Mutating a nanobody against small ubiquitin-related modifier

Target, small ubiquitin-related modifier (SUMO): MGDDDSAVNNNGSSPVNNQGEHIQVKVRSPDGAEVFFKIKRKTKLEKLMEVYCNRLGQSMEAVRFLYDGDRIHGDNTPEQLGIEDGDVIDAMVQQTGGSF

Starting nanobody, numbered sequentially along the chain: QVQLQESGGGLVQAGGSLRLSCTTSGFTSDDYEGSWFRQAPGEEREFVGAIPDDEFIMYYADSVKGRFTISRDNAKNTFYLQMNSLKTEDTAVYYCAAGSIEGFGLGLSNTAAYWGQGTQVTVSS

Modelled complex:
């Protein structure tokens, strides 16, 4: 069943129910802009990580994502990690060596 | 040939709401990311938010968090920007954009492959 193909409510209210439930997660880095994601709790974080890496102009391998100090993997979901609405994920760009 | 057309812009008082629509044509499938940008006079174009192809993820700039919502209706070839709790600083020309080339997040980089002509949103106090 789709997340918003339910019957129409009279007042047009559509509070997030279980299947359409999104949480808002902020991703930030020291050098990047903050981006707010609305994502379902059971969605793999890989796409969030890809979107943010593209904003940084970096590959997925160049960026480490941390929640509460622990590294996140793309197969993780907010539900598995206990990420809740309003929480923050930190993105850390690995520094490459300078040229000589 | 892909074309995007915005509608729904206009004048609204602060605290009000407005819904913008972006109607697409010429895409061969629904696997594009729809996005919204805005540009106030004398400023650079600013990312507002995006919705990937029919995914369970949307993302937004900090300046509009909690106030704006993006959605899409692929049967109508349209994606939307619902703007609530509008502020005078939201006054701008709003552009819809779409990317079908590669990767997610193209809406953040102002490098979308296709752009609409823009629609004016003016928020008065």
């Amino acid at each position: 069943m789709g997340d918003d193909d339910s019957a129409v409510n009279n007042n047009g209210s559509s509070p997030v129910n279980n299947q359409g439930e999104h949480i808002q997660v902020k991703v930030r880095s020291p050098d990047g802009a903050e981006v707010f994601f609305k994502i379902k709790r059971k969605t793999k974080l890989e796409k969030l990580m890809e979107v943010y890496c593209n904003r940084l102009g970096q590959s997925m391998e160049a960026v480490r994502f941390l929640y509460d100090g622990d590294r996140i993997h793309g197969d993780n979901t907010p539900e598995q990690l206990g990420i809740e609405d309003g929480d923050v994920i930190d993105a850390m760009v690995q520094q490459t060596g300078g040229s000589f | 040939q892909v074309q995007l057309q915005e509608s729904g812009g206009g004048l609204v008082q602060a605290g009000g709401s407005l819904r913008l629509s972006c109607t697409t044509s010429g895409f061969t499938s629904d696997d594009y990311e729809g996005s919204w940008f805005r540009q106030a006079p004398g400023e650079e174009r600013e990312f507002v938010g995006a919705i990937p192809d029919d995914e369970f993820i949307m993302y937004y700039a900090d300046s509009v968090k909690g106030r704006f919502t993006i959605s899409r209706d692929n049967a109508k070839n349209t994606f939307y920007l619902q703007m609530n709790s509008l502020k005078t600083e939201d006054t701008a020309v709003y552009y819809c954009a779409a990317g079908s080339i590669e990767g997610f997040g193209l809406g953040l980089s102002n490098t979308a492959a296709y752009w609409g002509q823009g629609t004016q949103v003016t928020v008065s106090s």

All complexes were modeled, so both the structures and the binding outcomes were predictions rather than measurements.

Round 1 made G105I in CDR3, and binding was expected to decrease relative to the starting design, the first reference. Binder Gly105 had only grazed Val51 and Asn54 on the target helix. With isoleucine the nanobody could not be placed reliably, perhaps because the loop needed glycine's flexibility or lacked room for a branched side chain.

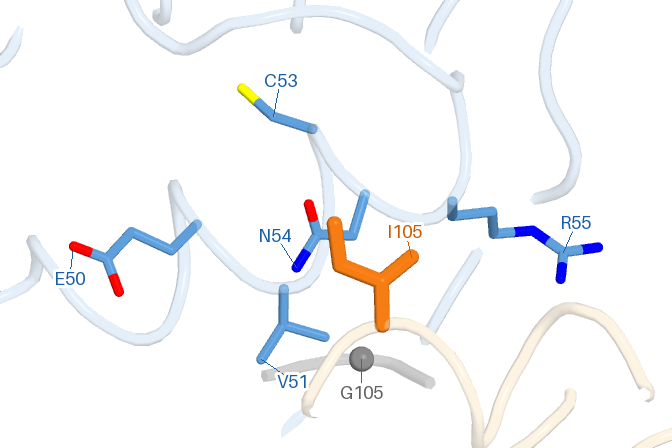
G105I overlaid on the earlier pose, with the old residue in gray, the new one in orange, and target residues including Val51, Asn54 and Arg55 in blue. The close-ups each come from a single predicted structure, whose polar contacts are dashed; the text follows the consensus of the predictions, so the two can differ.

Round 2 evaluated F56V in CDR2 with G105R, which hurt predicted binding. Binder Phe56 had rested against target Lys40 and made a backbone hydrogen bond to target His22. The variant had no dependable pose. Losing Gly105 again may have contributed, but the two mutations could not be separated.

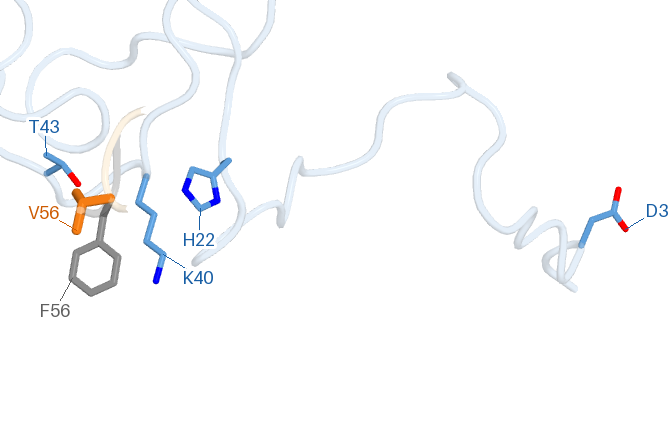
F56V near target His22, Lys40 and Thr43.

Introduced in round 3, I57Y lowered the predicted affinity. Ile57 in CDR2 had nestled among target Phe37, Ile39, Lys47 and Leu48, between a strand and the helix. No convincing complex emerged with tyrosine, whose long ring and polar tip probably suited this largely hydrophobic groove poorly.

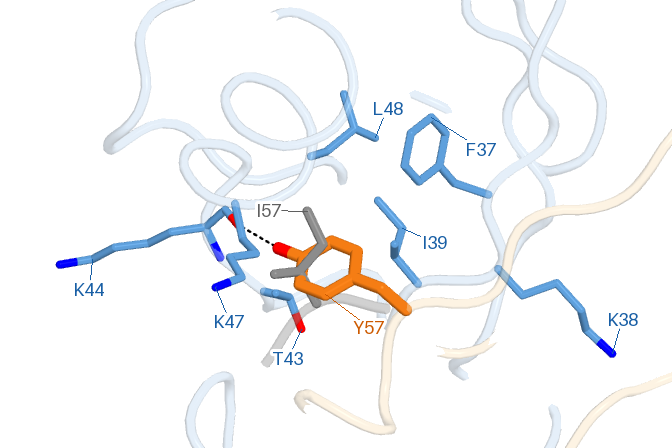
I57Y among target Phe37, Ile39, Lys47 and Leu48.

Swapped into the reference in round 4, I57V and F104G impaired modeled binding. Valine shortened the side chain in the groove, while glycine removed a CDR3 ring that had lain against target Lys47 and Glu50. The pose became uncertain, and either loss could have been responsible.

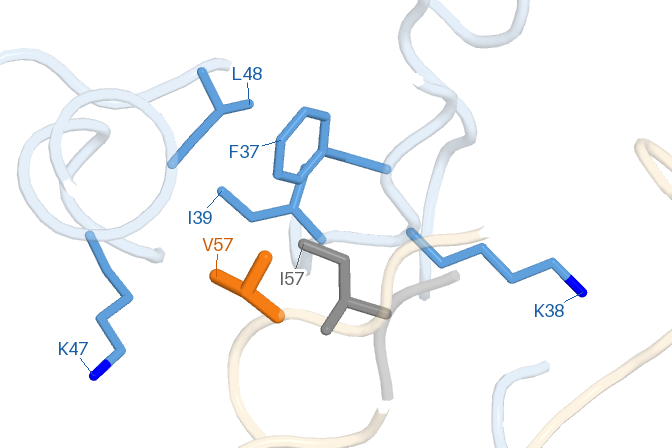
I57V with target Phe37, Ile39, Lys47 and Leu48.

With F104E in round 5, binding was expected to fall below the reference. Besides its packing, binder Phe104 had made a backbone hydrogen bond to target Asn54. A negative charge near target Glu50 may have been unfavorable, though there was no reliable pose to confirm this.

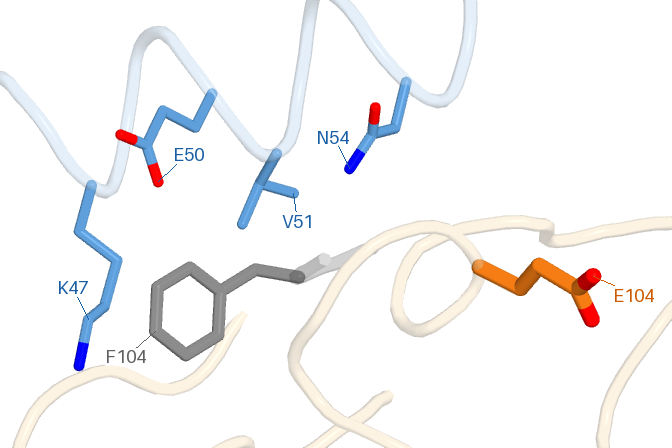
F104E overlaid on the earlier pose beside target Lys47, Glu50 and Asn54.

Round 6 tested F56Y with M58I, which hurt computed binding. Met58 in CDR2 had touched target His22 and paired its backbone with that of target Lys38. The variant's placement was unresolved, leaving it unclear whether the added hydroxyl or the branched side chain was at fault.

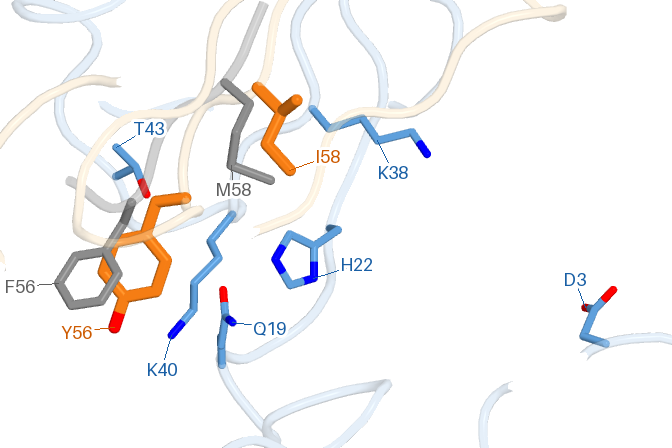
F56Y and M58I near target His22, Lys38 and Lys40.

In round 7, P52D and M58T gave a weaker predicted affinity, with no well-defined pose. Pro52 in CDR2 had made no lasting target contact but may have held the loop in shape, and threonine offered less reach than methionine toward target His22. Neither effect was isolated.

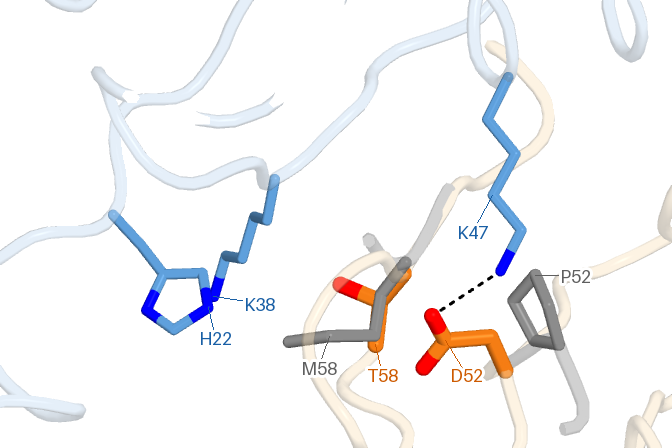
P52D and M58T with target His22, Lys38 and Lys47.

Placed in the reference in round 8, Y59F impaired predicted binding. Tyr59 in CDR2 had covered target Val35, Phe37 and Val51. Removing just its hydroxyl left the complex uncertain. That group had shown no hydrogen bond to the target, so the contacts did not explain the loss.

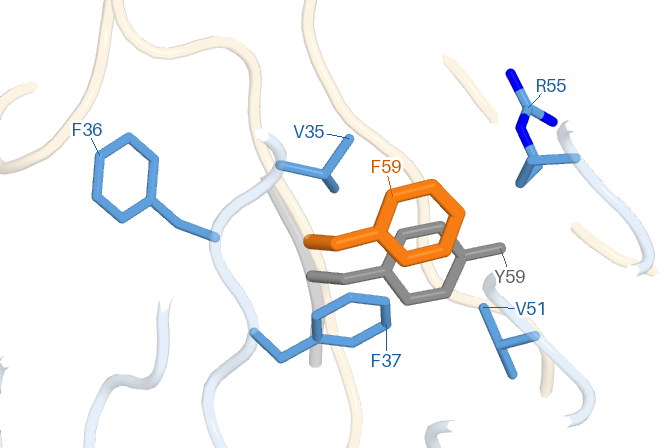
Y59F beside target Val35, Phe37 and Val51.

Round 9 combined F56S with L106F, and binding was expected to increase over the reference. Binder position 56 traded its contacts with target His22 and its packing on Lys40 for a backbone-to-backbone hydrogen bond with Lys40 and contact with Thr43. Binder Met58 stopped packing against target Lys38, and CDR3 position 106 made no persistent contact before or after. Serine may have let the backbones approach more closely, but the gain belonged to the pair, and both mutations entered the reference.

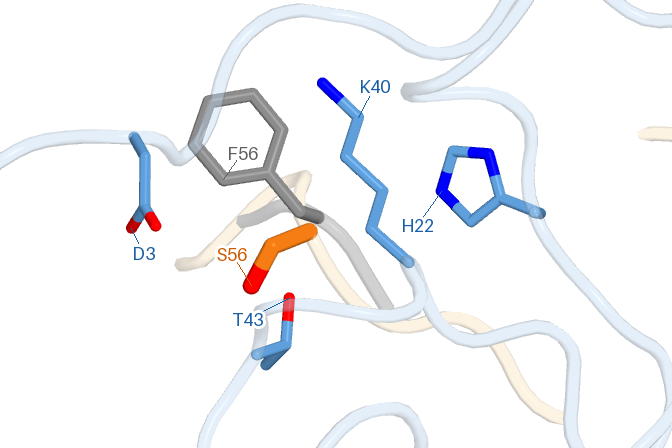
F56S near target His22, Lys40 and Thr43.

Round 10 evaluated S56N with I57S, which badly hurt predicted binding and left no trustworthy pose. Serine at binder position 57 probably left the groove at target Phe37, Ile39 and Leu48 underfilled, although asparagine could also have disturbed the backbone bond to target Lys40.

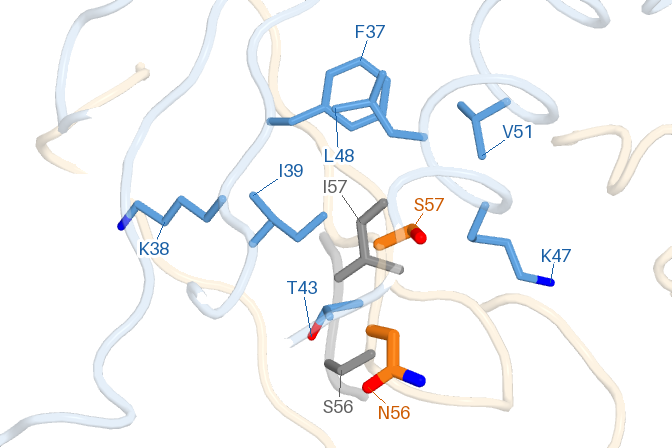
S56N and I57S overlaid on the earlier pose near target Phe37, Ile39, Thr43 and Leu48.

Introduced together in round 11, D53R and Y59K severely compromised the computed affinity. Asp53 in CDR2 had brushed target Lys47, so arginine may have been repelled there, while lysine replaced the ring covering target Val35, Phe37 and Val51 with a charged chain. Without a settled pose, both explanations remained tentative.

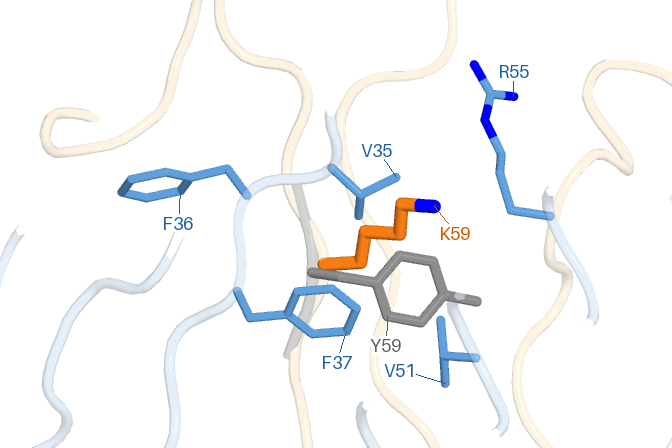
Y59K overlaid on the earlier pose beside target Val35, Phe37 and Val51.

Swapped into the reference in round 12, Y59W greatly boosted predicted binding. Tryptophan kept the contacts with target Phe37 and Val51, gave up Val35 and reached Lys47. Binder Phe106 now settled against target Val35 and Arg55. The larger ring apparently fitted better between strand and helix and helped CDR3 cover the adjacent surface. Y59W was carried forward.

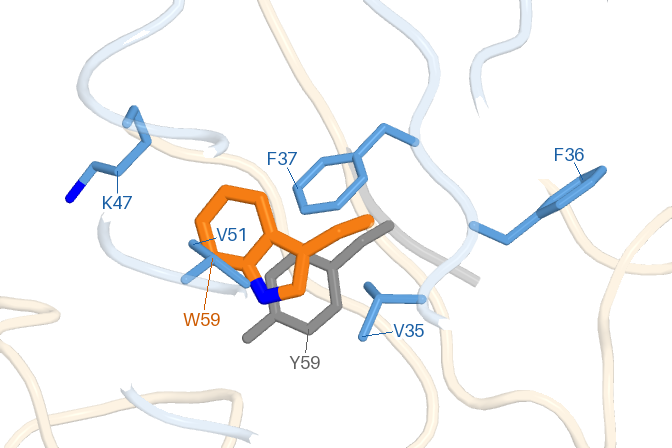
Y59W among target Val35, Phe37, Lys47 and Val51.

For E33W in round 13, binding was expected to drop far below the reference. Glu33 in CDR1 had lightly touched target Lys47, whereas tryptophan found no stable partner. That lysine instead formed a salt bridge with binder Asp54 and a hydrogen bond with binder Ser56. Meanwhile, binder Trp59 lost target Lys47 and binder Phe106 lost target Val35. The new polar bonds seemingly could not make up for the lost packing.

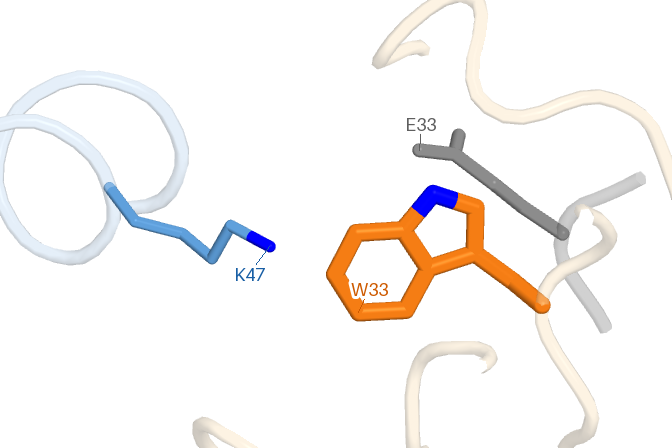
E33W near target Lys47.

Round 14 examined E102P in CDR3, which neither helped nor hurt modeled binding. Binder Glu102 had no regular target contact, and proline only skimmed target Asn54, consistent with a peripheral position. The reference kept Glu102.

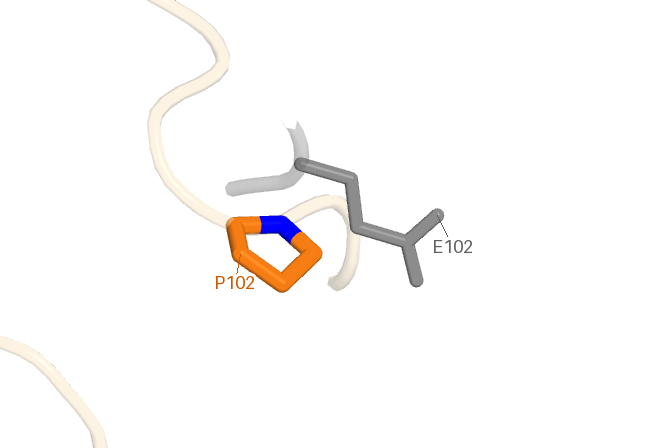
E102P, with the earlier binder overlaid on the new pose and no target residue close enough to draw.

In round 15, W59I gave a much weaker predicted affinity. Isoleucine touched target Val35, Phe37, Val51 and Arg55, and binder framework residue Phe47 also reached Arg55. However, position 59 no longer met target Lys47, and binder Phe106 lost both its partners. Hydrophobicity alone therefore seemed insufficient without the broad ring and the CDR3 packing that accompanied it.

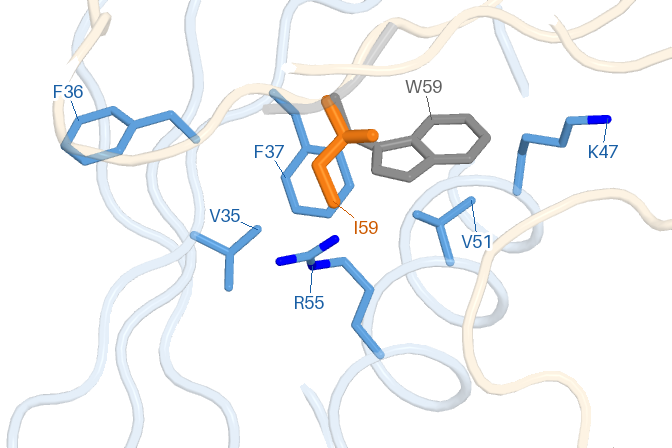
W59I among target Val35, Phe37, Val51 and Arg55.

Put into the reference in round 16, S56H impaired computed binding. Histidine preserved the backbone bond with target Lys40 and leaned against that residue, but lost serine's packing and backbone hydrogen bond with target Thr43. A small side chain appeared to fit better beside this target loop.

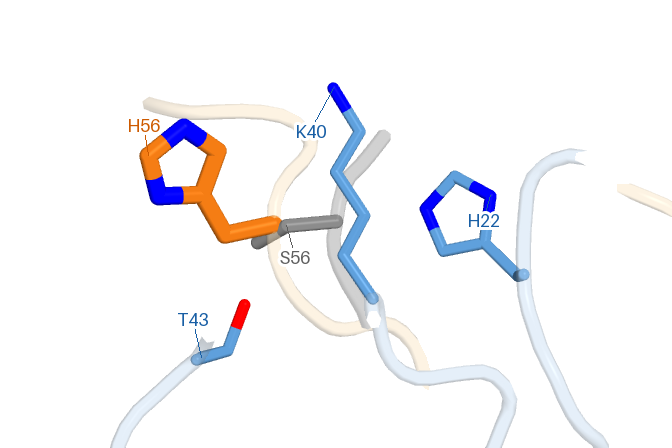
S56H near target His22, Lys40 and Thr43.

Round 17 made F104G alone, and binding was expected to rise relative to the reference. By then binder Phe104 no longer held the target contacts it had at the start, and glycine merely grazed target Asn54. The contacts did not explain the gain, though dropping an unused ring may have relaxed CDR3. The result differed from round 4, where the same mutation came with I57V and the ring was still engaged. F104G joined the reference.

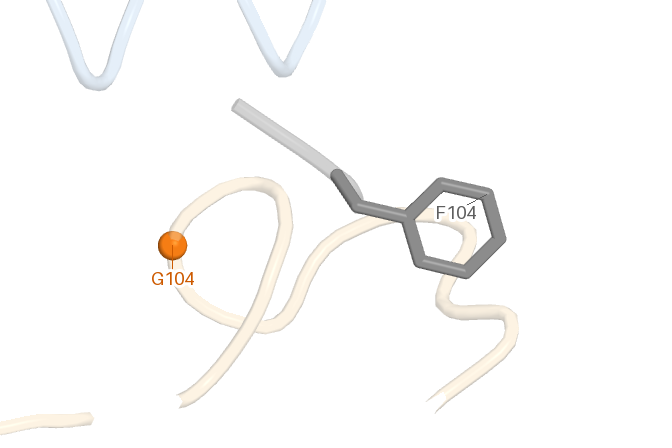
F104G, with the earlier binder overlaid on the new pose and no target residue close enough to draw.

Round 18 evaluated I57L, which hurt predicted binding. Leucine met the same target residues as isoleucine, namely Phe37, Ile39, Lys47 and Leu48. With the partners unchanged, the difference presumably lay in how closely isoleucine's branching matched the groove.

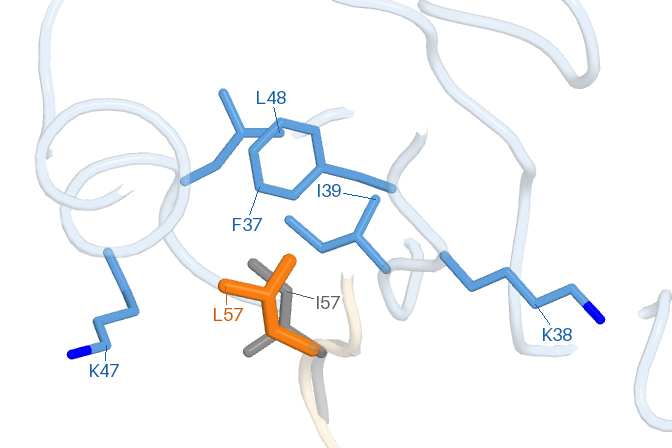
I57L among target Phe37, Ile39, Lys47 and Leu48.

The best design came from round 17, carried F56S, Y59W, F104G and L106F, and was predicted to bind far better than the start, with a confidently modeled interface.

Final sequence: QVQLQESGGGLVQAGGSLRLSCTTSGFTSDDYEGSWFRQAPGEEREFVGAIPDDESIMWYADSVKGRFTISRDNAKNTFYLQMNSLKTEDTAVYYCAAGSIEGGGFGLSNTAAYWGQGTQVTVSS

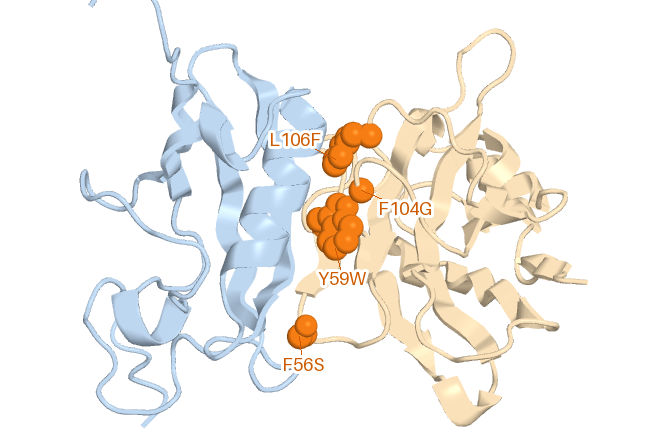
The whole final complex, with the target in pale blue, the binder in pale orange, and F56S, Y59W, F104G and L106F as orange spheres.

Overall, the predictions favored a binder that laid CDR2 and the adjoining framework along the target strand, pairing the backbones of Ser56, Met58 and Tyr60 with target Lys40, Lys38 and Phe36, respectively. Between that strand and the helix, they favored isoleucine at binder position 57 and tryptophan at 59, with Phe106 covering target Val35 and Arg55 alongside. Small residues were preferred at 56, next to target Thr43, and at 104 once its ring had disengaged. Glutamate suited binder position 33 and formed a salt bridge with target Lys47 in the final model. Framework residues Asp62 and Lys65 touched target Phe36, and binder Thr69 hydrogen-bonded to target Lys38, but none was varied, so the cost of Asp62 lying near the like-charged target Glu34 remained unknown.

The predictions disfavored reshaping binder Ile57, even to leucine, putting a smaller hydrophobic residue at 59, and adding bulk at 33, 56 or 105. Positive charges at 53 and 59 also fared poorly, although they were only tested together. New contacts elsewhere did not rescue variants that disturbed the joint packing of binder Trp59 and Phe106 against the target.